How can a small helical protein hold a surface where greasy side chains lie beside charged ones? It has to cover the former closely while giving the latter suitable partners or access to water. That is the problem posed here by a beta-1,6-N-acetylglucosaminyltransferase from Providencia, possibly a single domain of it. All structures and binding outcomes below are computer predictions, not measurements.

Target sequence: MNYVYAIICHKITNPLIFTVNHLLKSNKSIVLLHIDKKTPKIEREKIYSHLGKHSNLYYIEEQESIDVKWGNFSQIEVMLLLMKKALDFEFQYFSLISGDDIPILSRAC

Starting binder: ERRERRRRIVRHVLRRLARVLERLARRYRGDGAAQGLFRKFRQLMARERGEEAFEALVEIVEWARRAEEDDDD

Predicted starting complex, target first:
């Protein structure tokens, strides 16, 4: 029984680091991380370096990632991609977090 | 029980996406093909056919991607 957290980001920030590390502390949490396609490779490498590798952390591959534009259907596209990936897991809950504002999530039931 | 939980989650995500879709759809008010696709999605949502509504959103995104490629090129 898992909680899936889908996170969209475009750069490394302290809120991103804090949120991901907090969620990963729970063995019931699965984090799906989407790094925007337009994120430069050096910044993408910074994200990998700061967040690292964890059995419950899944990076969306760069070739599969979406160039997310505000006021554009790519906002829907990235959500559909993340939901499709989430459906590969058995989960009780699904939450989507925007990288622009990453709130501390309360447990929903 | 697992199918009902999955349907509930899909419905929740689709409701959020529907709000985004309605904002974007205003740009295409005069486009009959686009309006047909939006109507199909809205009808499926109203009838609580969430899996089919999800697929209808995929169709909308594919249509929009092609429309943007044509305008750019």
């Amino acid at each position: 029984m898992n909680y899936v957290y889908a996170i969209i980001c475009h750069k490394i920030t302290n809120p991103l680091i804090f949120t991901v590390n907090h969620l990963l502390k729970s063995n019931k949490s699965i984090v799906l991380l989407h790094i925007d396609k337009k994120t430069p490779k050096i910044e993408r490498e910074k994200i990998y370096s700061h967040l690292g590798k964890h059995s419950n952390l899944y990076y969306i591959e760069e070739q599969e990632s979406i160039d997310v534009k505000w006021g554009n259907f790519s906002q829907i596209e990235v959500m559909l991609l993340l939901m499709k990936k989430a459906l590969d897991f058995e989960f009780q809950y699904f939450s989507l977090i925007s990288g622009d504002d990453i709130p501390i999530l309360s447990r929903a039931c | 029980e697992r199918r009902e939980r999955r349907r509930r989650i899909v419905r929740h995500v689709l409701r959020r996406l529907a709000r985004v879709l309605e904002r974007l759809a205003r740009r295409y008010r005069g486009d009959g093909a686009a309006q047909g696709l939006f109507r199909k999605f809205r009808q499926l949502m109203a009838r609580e056919r969430g899996e089919e509504a999800f697929e209808a959103l995929v169709e909308i995104v594919e249509w929009a991607r092609r429309a943007e490629e044509d305008d750019d090129d």

The 73-residue binder lays its first and third helices against a target helix bearing F73, I76, E77, L80 and M83, and its first helix also reaches F91 and F94. Residues named from 71 upward are the target's; lower numbers are the binder's. Each candidate is built from, and compared with, the incumbent, the best design so far.

## Positions 24 and 57

What happens with L24H and L57G? Predicted affinity falls sharply, and no reliable complex emerges. L24, in the first helix, covered the target's G71, N72, F73 and I76; L57, in the third, met I76 and L80. Histidine is more polar and glycine has no side chain, so either could spoil this hydrophobic cover.

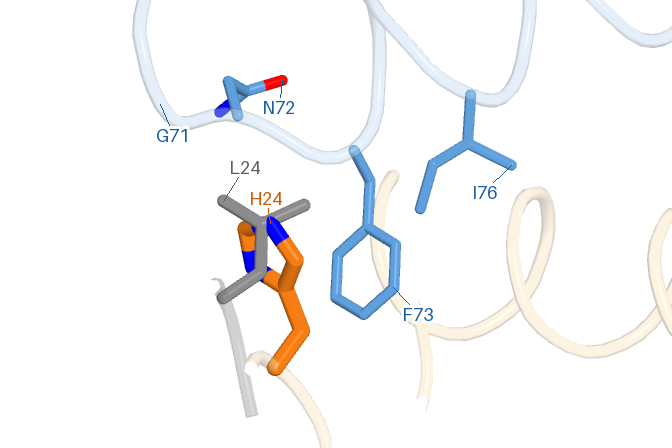
L24H beside the target's G71, N72, F73 and I76, with the old side chain gray, the new one orange and target residues blue. Throughout, dashed lines are the polar contacts of just the one model drawn; some don't hold up in repeat predictions, and the text doesn't count them.

## Positions 9 and 24

How do I9Y and L24Q fare? The candidate ranks far lower, its placement uncertain. I9 lay against the target's aromatic F91 and F94. Tyrosine may be too bulky there, or glutamine too polar beside F73.

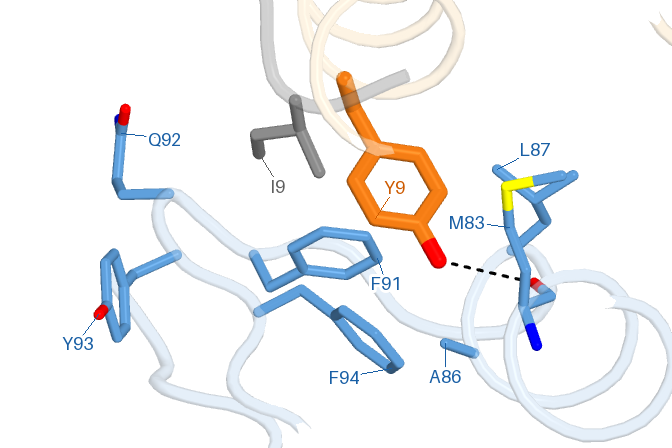
I9Y near the target's F91, Q92, Y93 and F94.

## Positions 9 and 61

What about I9L and V61L, which stay hydrophobic? They are predicted to bind much worse, again without a dependable pose. V61 rested on the target's I76 and E77. Leucine branches farther from the backbone than either original residue, so shape may matter as much as greasiness.

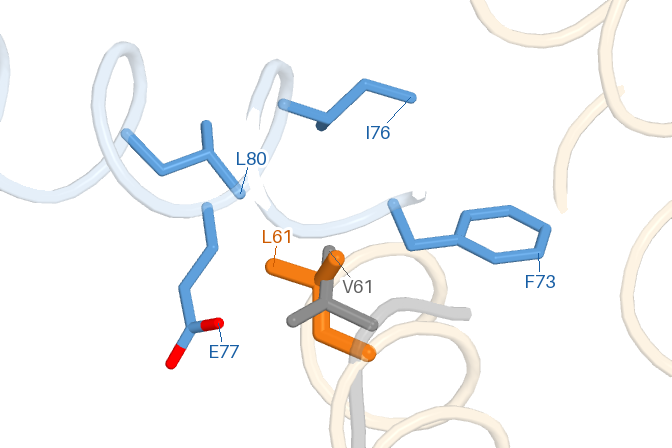
V61L among the target's F73, I76, E77 and L80.

## Positions 60 and 68

Does trimming the third helix with I60V and E68A help? Predicted affinity drops steeply, and the model cannot place the binder with confidence. I60 touched the target's F73, and E68 hydrogen-bonded to N72. Valine has less reach, and alanine's side chain cannot form that bond.

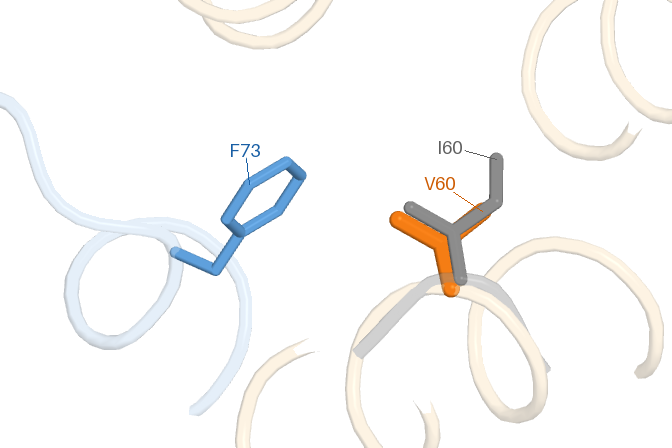
I60V beside the target's F73.

## Positions 2 and 12

What do R2I and H12R do in the first helix? Predicted affinity rises, making this the incumbent. Position 2 trades a salt bridge with the target's E90 for packing on Q92, while R12 grazes C109, where histidine had no lasting contact. R6 gains a hydrogen bond to F89's backbone, I9 reaches Y93, and V13 reaches C109. The helix may sit more snugly, through either mutation.

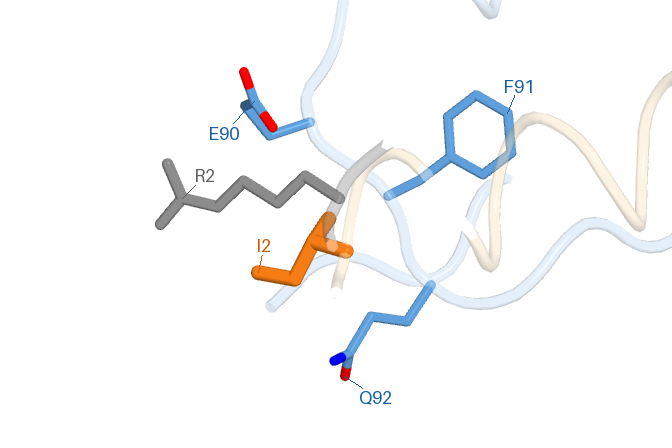
R2I near the target's E90, F91 and Q92.

## Positions 65 and 68

How does the binder take R65M and E68D? It ranks lower. Neutral methionine only brushes the target's E77, giving up arginine's salt bridge, and the shorter aspartate loses the hydrogen bond to N72. Both losses plausibly contribute.

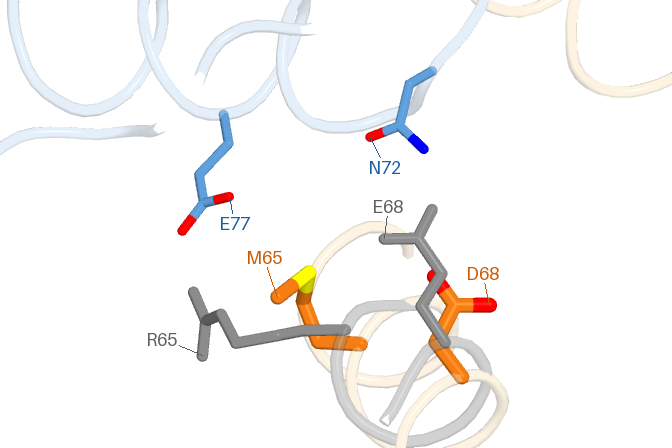
R65M and E68D with the target's N72 and E77.

## Positions 17 and 27

What follows from L17I and R27I in the first helix? The candidate is predicted to bind worse. Residue 17 keeps the target's I76 and M79 but loses L80. Isoleucine at 27 cannot replace arginine's hydrogen bond to the backbone of G71, and R6's bond to F89 also disappears.

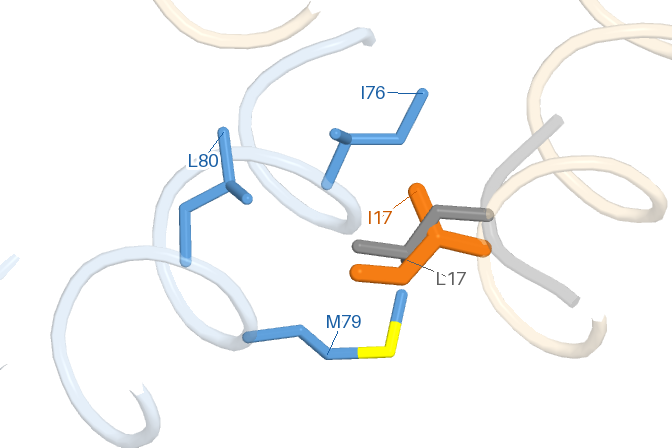
L17I beside the target's I76, M79 and L80.

## Positions 17 and 24

Where do L17A and L24K leave the design? Predicted affinity falls. Little A17 hardly reaches the target's I76 and M79. K24 keeps F73, probably through its hydrocarbon stem, but loses G71 and N72. L57 and I60 also slip from I76 and F73, suggesting a looser core.

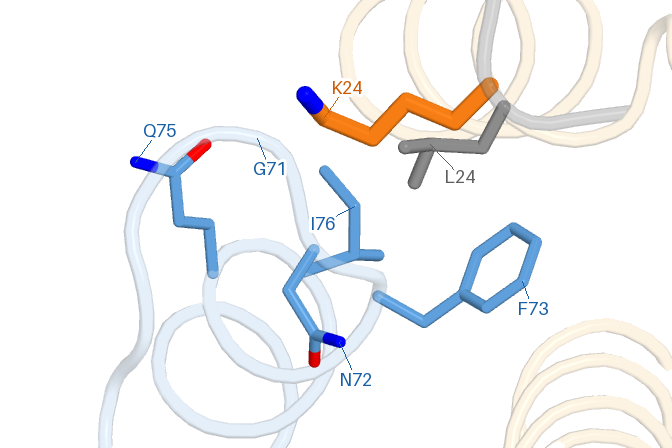
L24K near the target's G71, N72, F73, Q75 and I76.

## Positions 5 and 65

What about exchanging arginines through R5I and R65K? The candidate ranks higher and becomes the incumbent. I5 lies on the target's Q92, as arginine did. K65 preserves the salt bridge to E77 and also packs against it. That closer fit may help, though the mutations' separate effects are unknown.

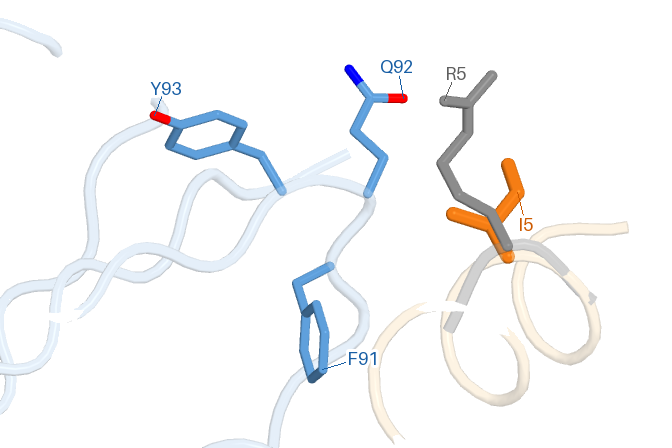
R5I near the target's F91, Q92 and Y93.

## Positions 58 and 60

How do V58I and I60T play out in the third helix? Predicted affinity falls a long way. I58 skims the target's L80, as valine did, and now K84 too. T60 nearly loses F73. Threonine is smaller and more polar than isoleucine, making it the likelier culprit.

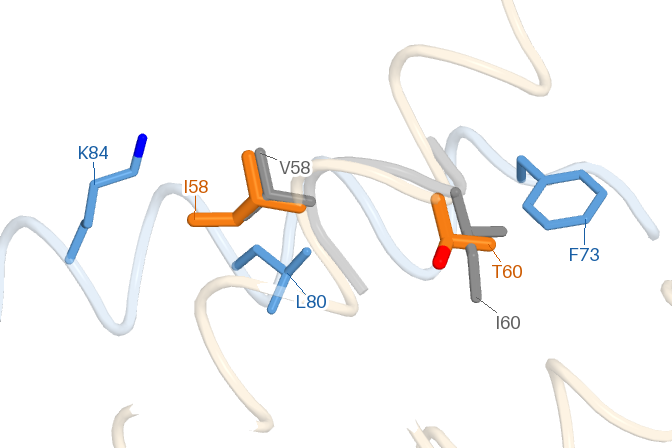
V58I and I60T with the target's F73, L80 and K84.

## Positions 24 and 57 again

Do L24V and L57H suit these sites? The pair is predicted to bind far worse, with no trustworthy pose. Valine shortens the side chain facing the target's F73, and histidine would bring a polar ring against I76 and L80.

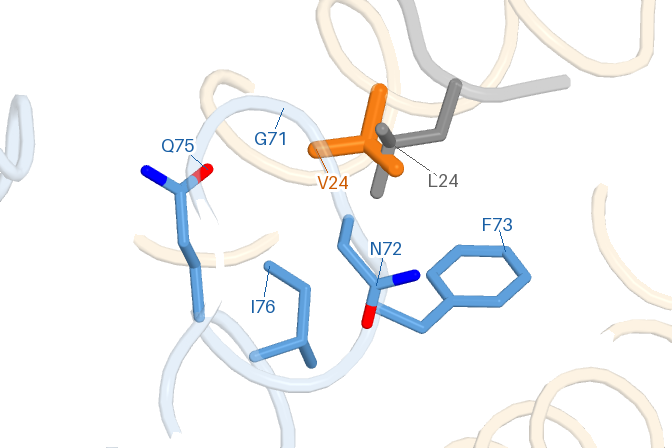
L24V near the target's G71, N72, F73, Q75 and I76.

## Positions 6 and 68

What is the effect of R6W and E68S? The candidate ranks much lower, and its position is unresolved. R6 hydrogen-bonded to the target's backbone at L87 and F89. Rigid tryptophan is unlikely to reproduce that, and serine is probably too short to reach N72.

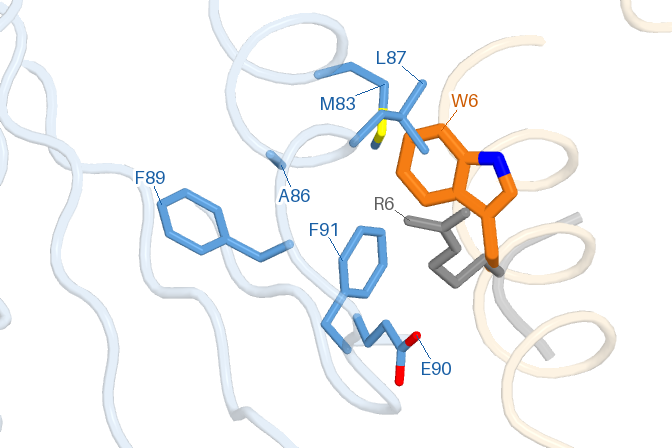
R6W, with the variant laid onto the earlier design's pose, near the target's L87, F89, E90 and F91.

## Positions 6 and 58

And R6Q with V58M? Predicted affinity rises, and this candidate takes over as incumbent. Q6 still packs on the target's F91 and hydrogen-bonds to its backbone instead of those of L87 and F89. I2 gains E90 and V10 gains L87, while M58 only skims L80 and K84. The contacts point toward glutamine, but do not isolate its effect.

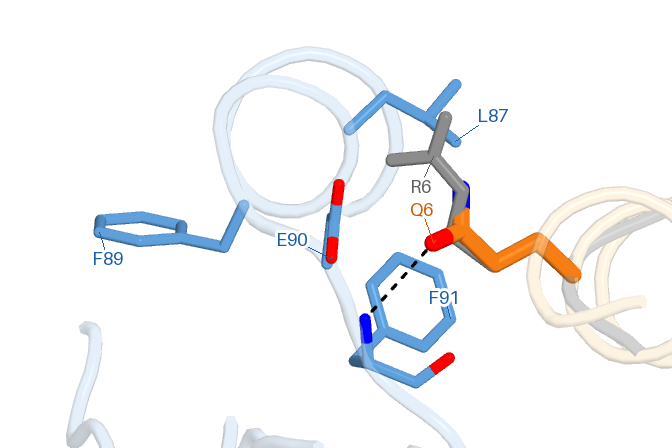
R6Q beside the target's L87, F89, E90 and F91.

## Positions 54 and 68

What comes of F54L and E68D? The design is predicted to bind worse. The ring of F54, in the third helix, spanned the target's L80, M83 and K84; smaller leucine just brushes L80. Aspartate again misses N72, and V10 loses M83 and L87.

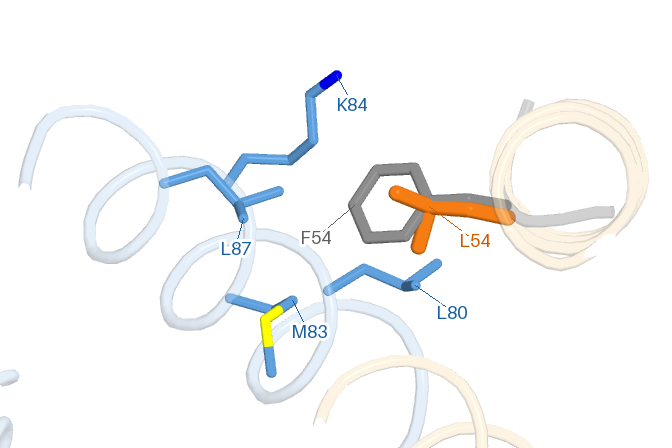
F54L near the target's L80, M83, K84 and L87.

## Positions 55 and 62

Do E55D and E62R make a difference? Predicted affinity holds about level, so the incumbent stays. Replacing E62 removes a negative charge near the target's E77, but neither new residue makes a lasting contact. These third-helix positions may be too peripheral to matter much.

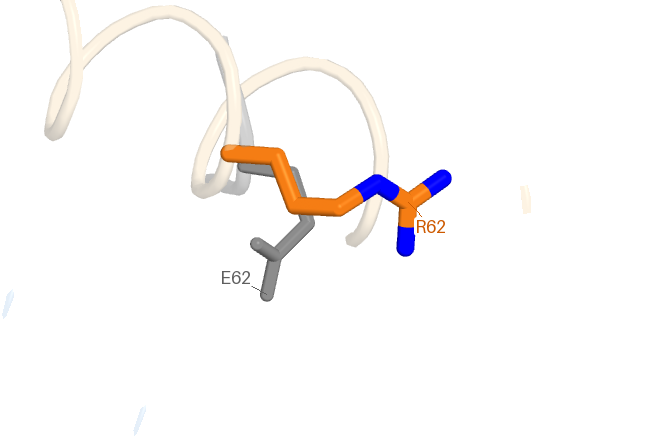
E62R, with no target residue close enough to be drawn.

## Positions 9 and 65

How about I9T and K65E? Predicted affinity plunges. T9 keeps the target's F91 and meets F94, but leaves Q92 and Y93 and puts a hydroxyl among aromatic rings. E65 turns the salt bridge with E77 into a meeting of like charges, which should repel.

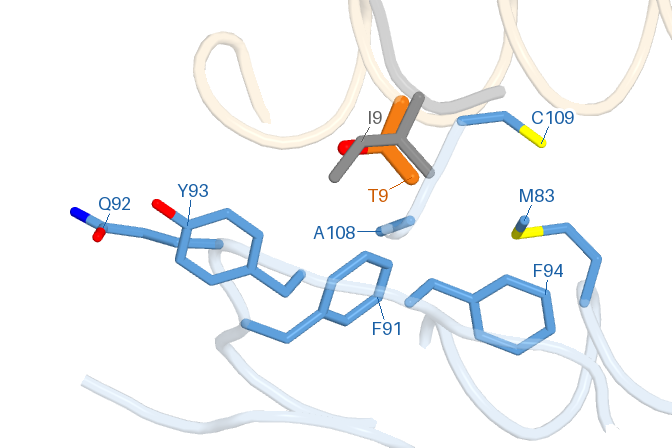
I9T near the target's F91, Q92, Y93 and F94.

## Positions 21 and 57

What if L21W and L57F add bulk? The candidate ranks lower. W21, in the first helix, still meets the target's F73 and I76, and F57 still meets I76 and L80. Although A25 and E68 gain F73, I60 loses it and L24 loses I76, so the rings may displace their neighbours.

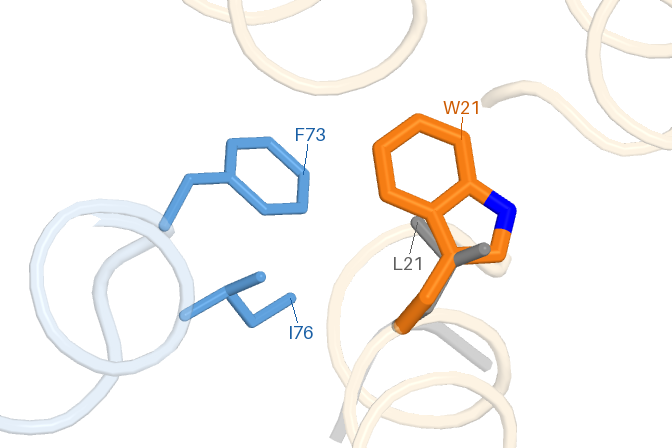
L21W beside the target's F73 and I76.

## What the target wants

The best design carries R2I, R5I, R6Q, H12R, V58M and R65K. It is predicted to bind far better than the start, with a confidently modelled interface.

Final binder: EIREIQRRIVRRVLRRLARVLERLARRYRGDGAAQGLFRKFRQLMARERGEEAFEALMEIVEWAKRAEEDDDD

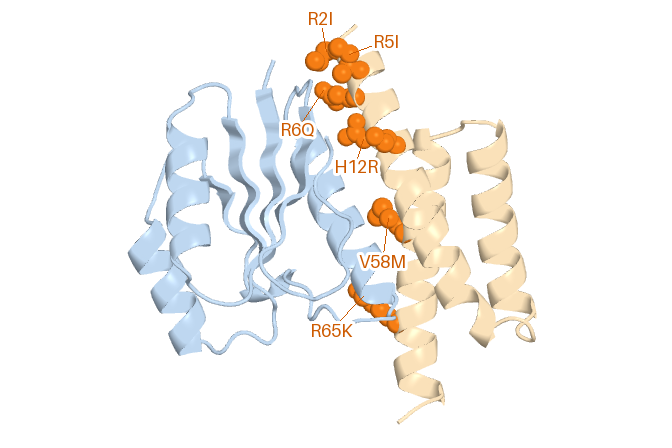
The whole final complex, with the target pale blue, the binder pale orange and side chains that differ from the start as orange spheres.

Because mutations came in pairs, lessons about single positions are inferences. The predictions favor keeping the hydrophobic core: leucines at binder positions 17, 21, 24 and 57, with I60 and V61, over the target's stretch from F73 to L80; F54 across L80, M83 and K84; and I9 against F91.

Around that core, they favor a positive side chain at 65 facing E77, glutamate at 68 reaching N72, and R27 bonding to G71's backbone. Near the target's E90 to Q92, they favor isoleucines at 2 and 5 and a flexible hydrogen-bonding residue such as glutamine at 6. Positions 55 and 62 appear tolerant. The predictions argue against shrinking, enlarging or reshaping the core side chains, making them polar, shortening E68, or putting a negative charge at 65.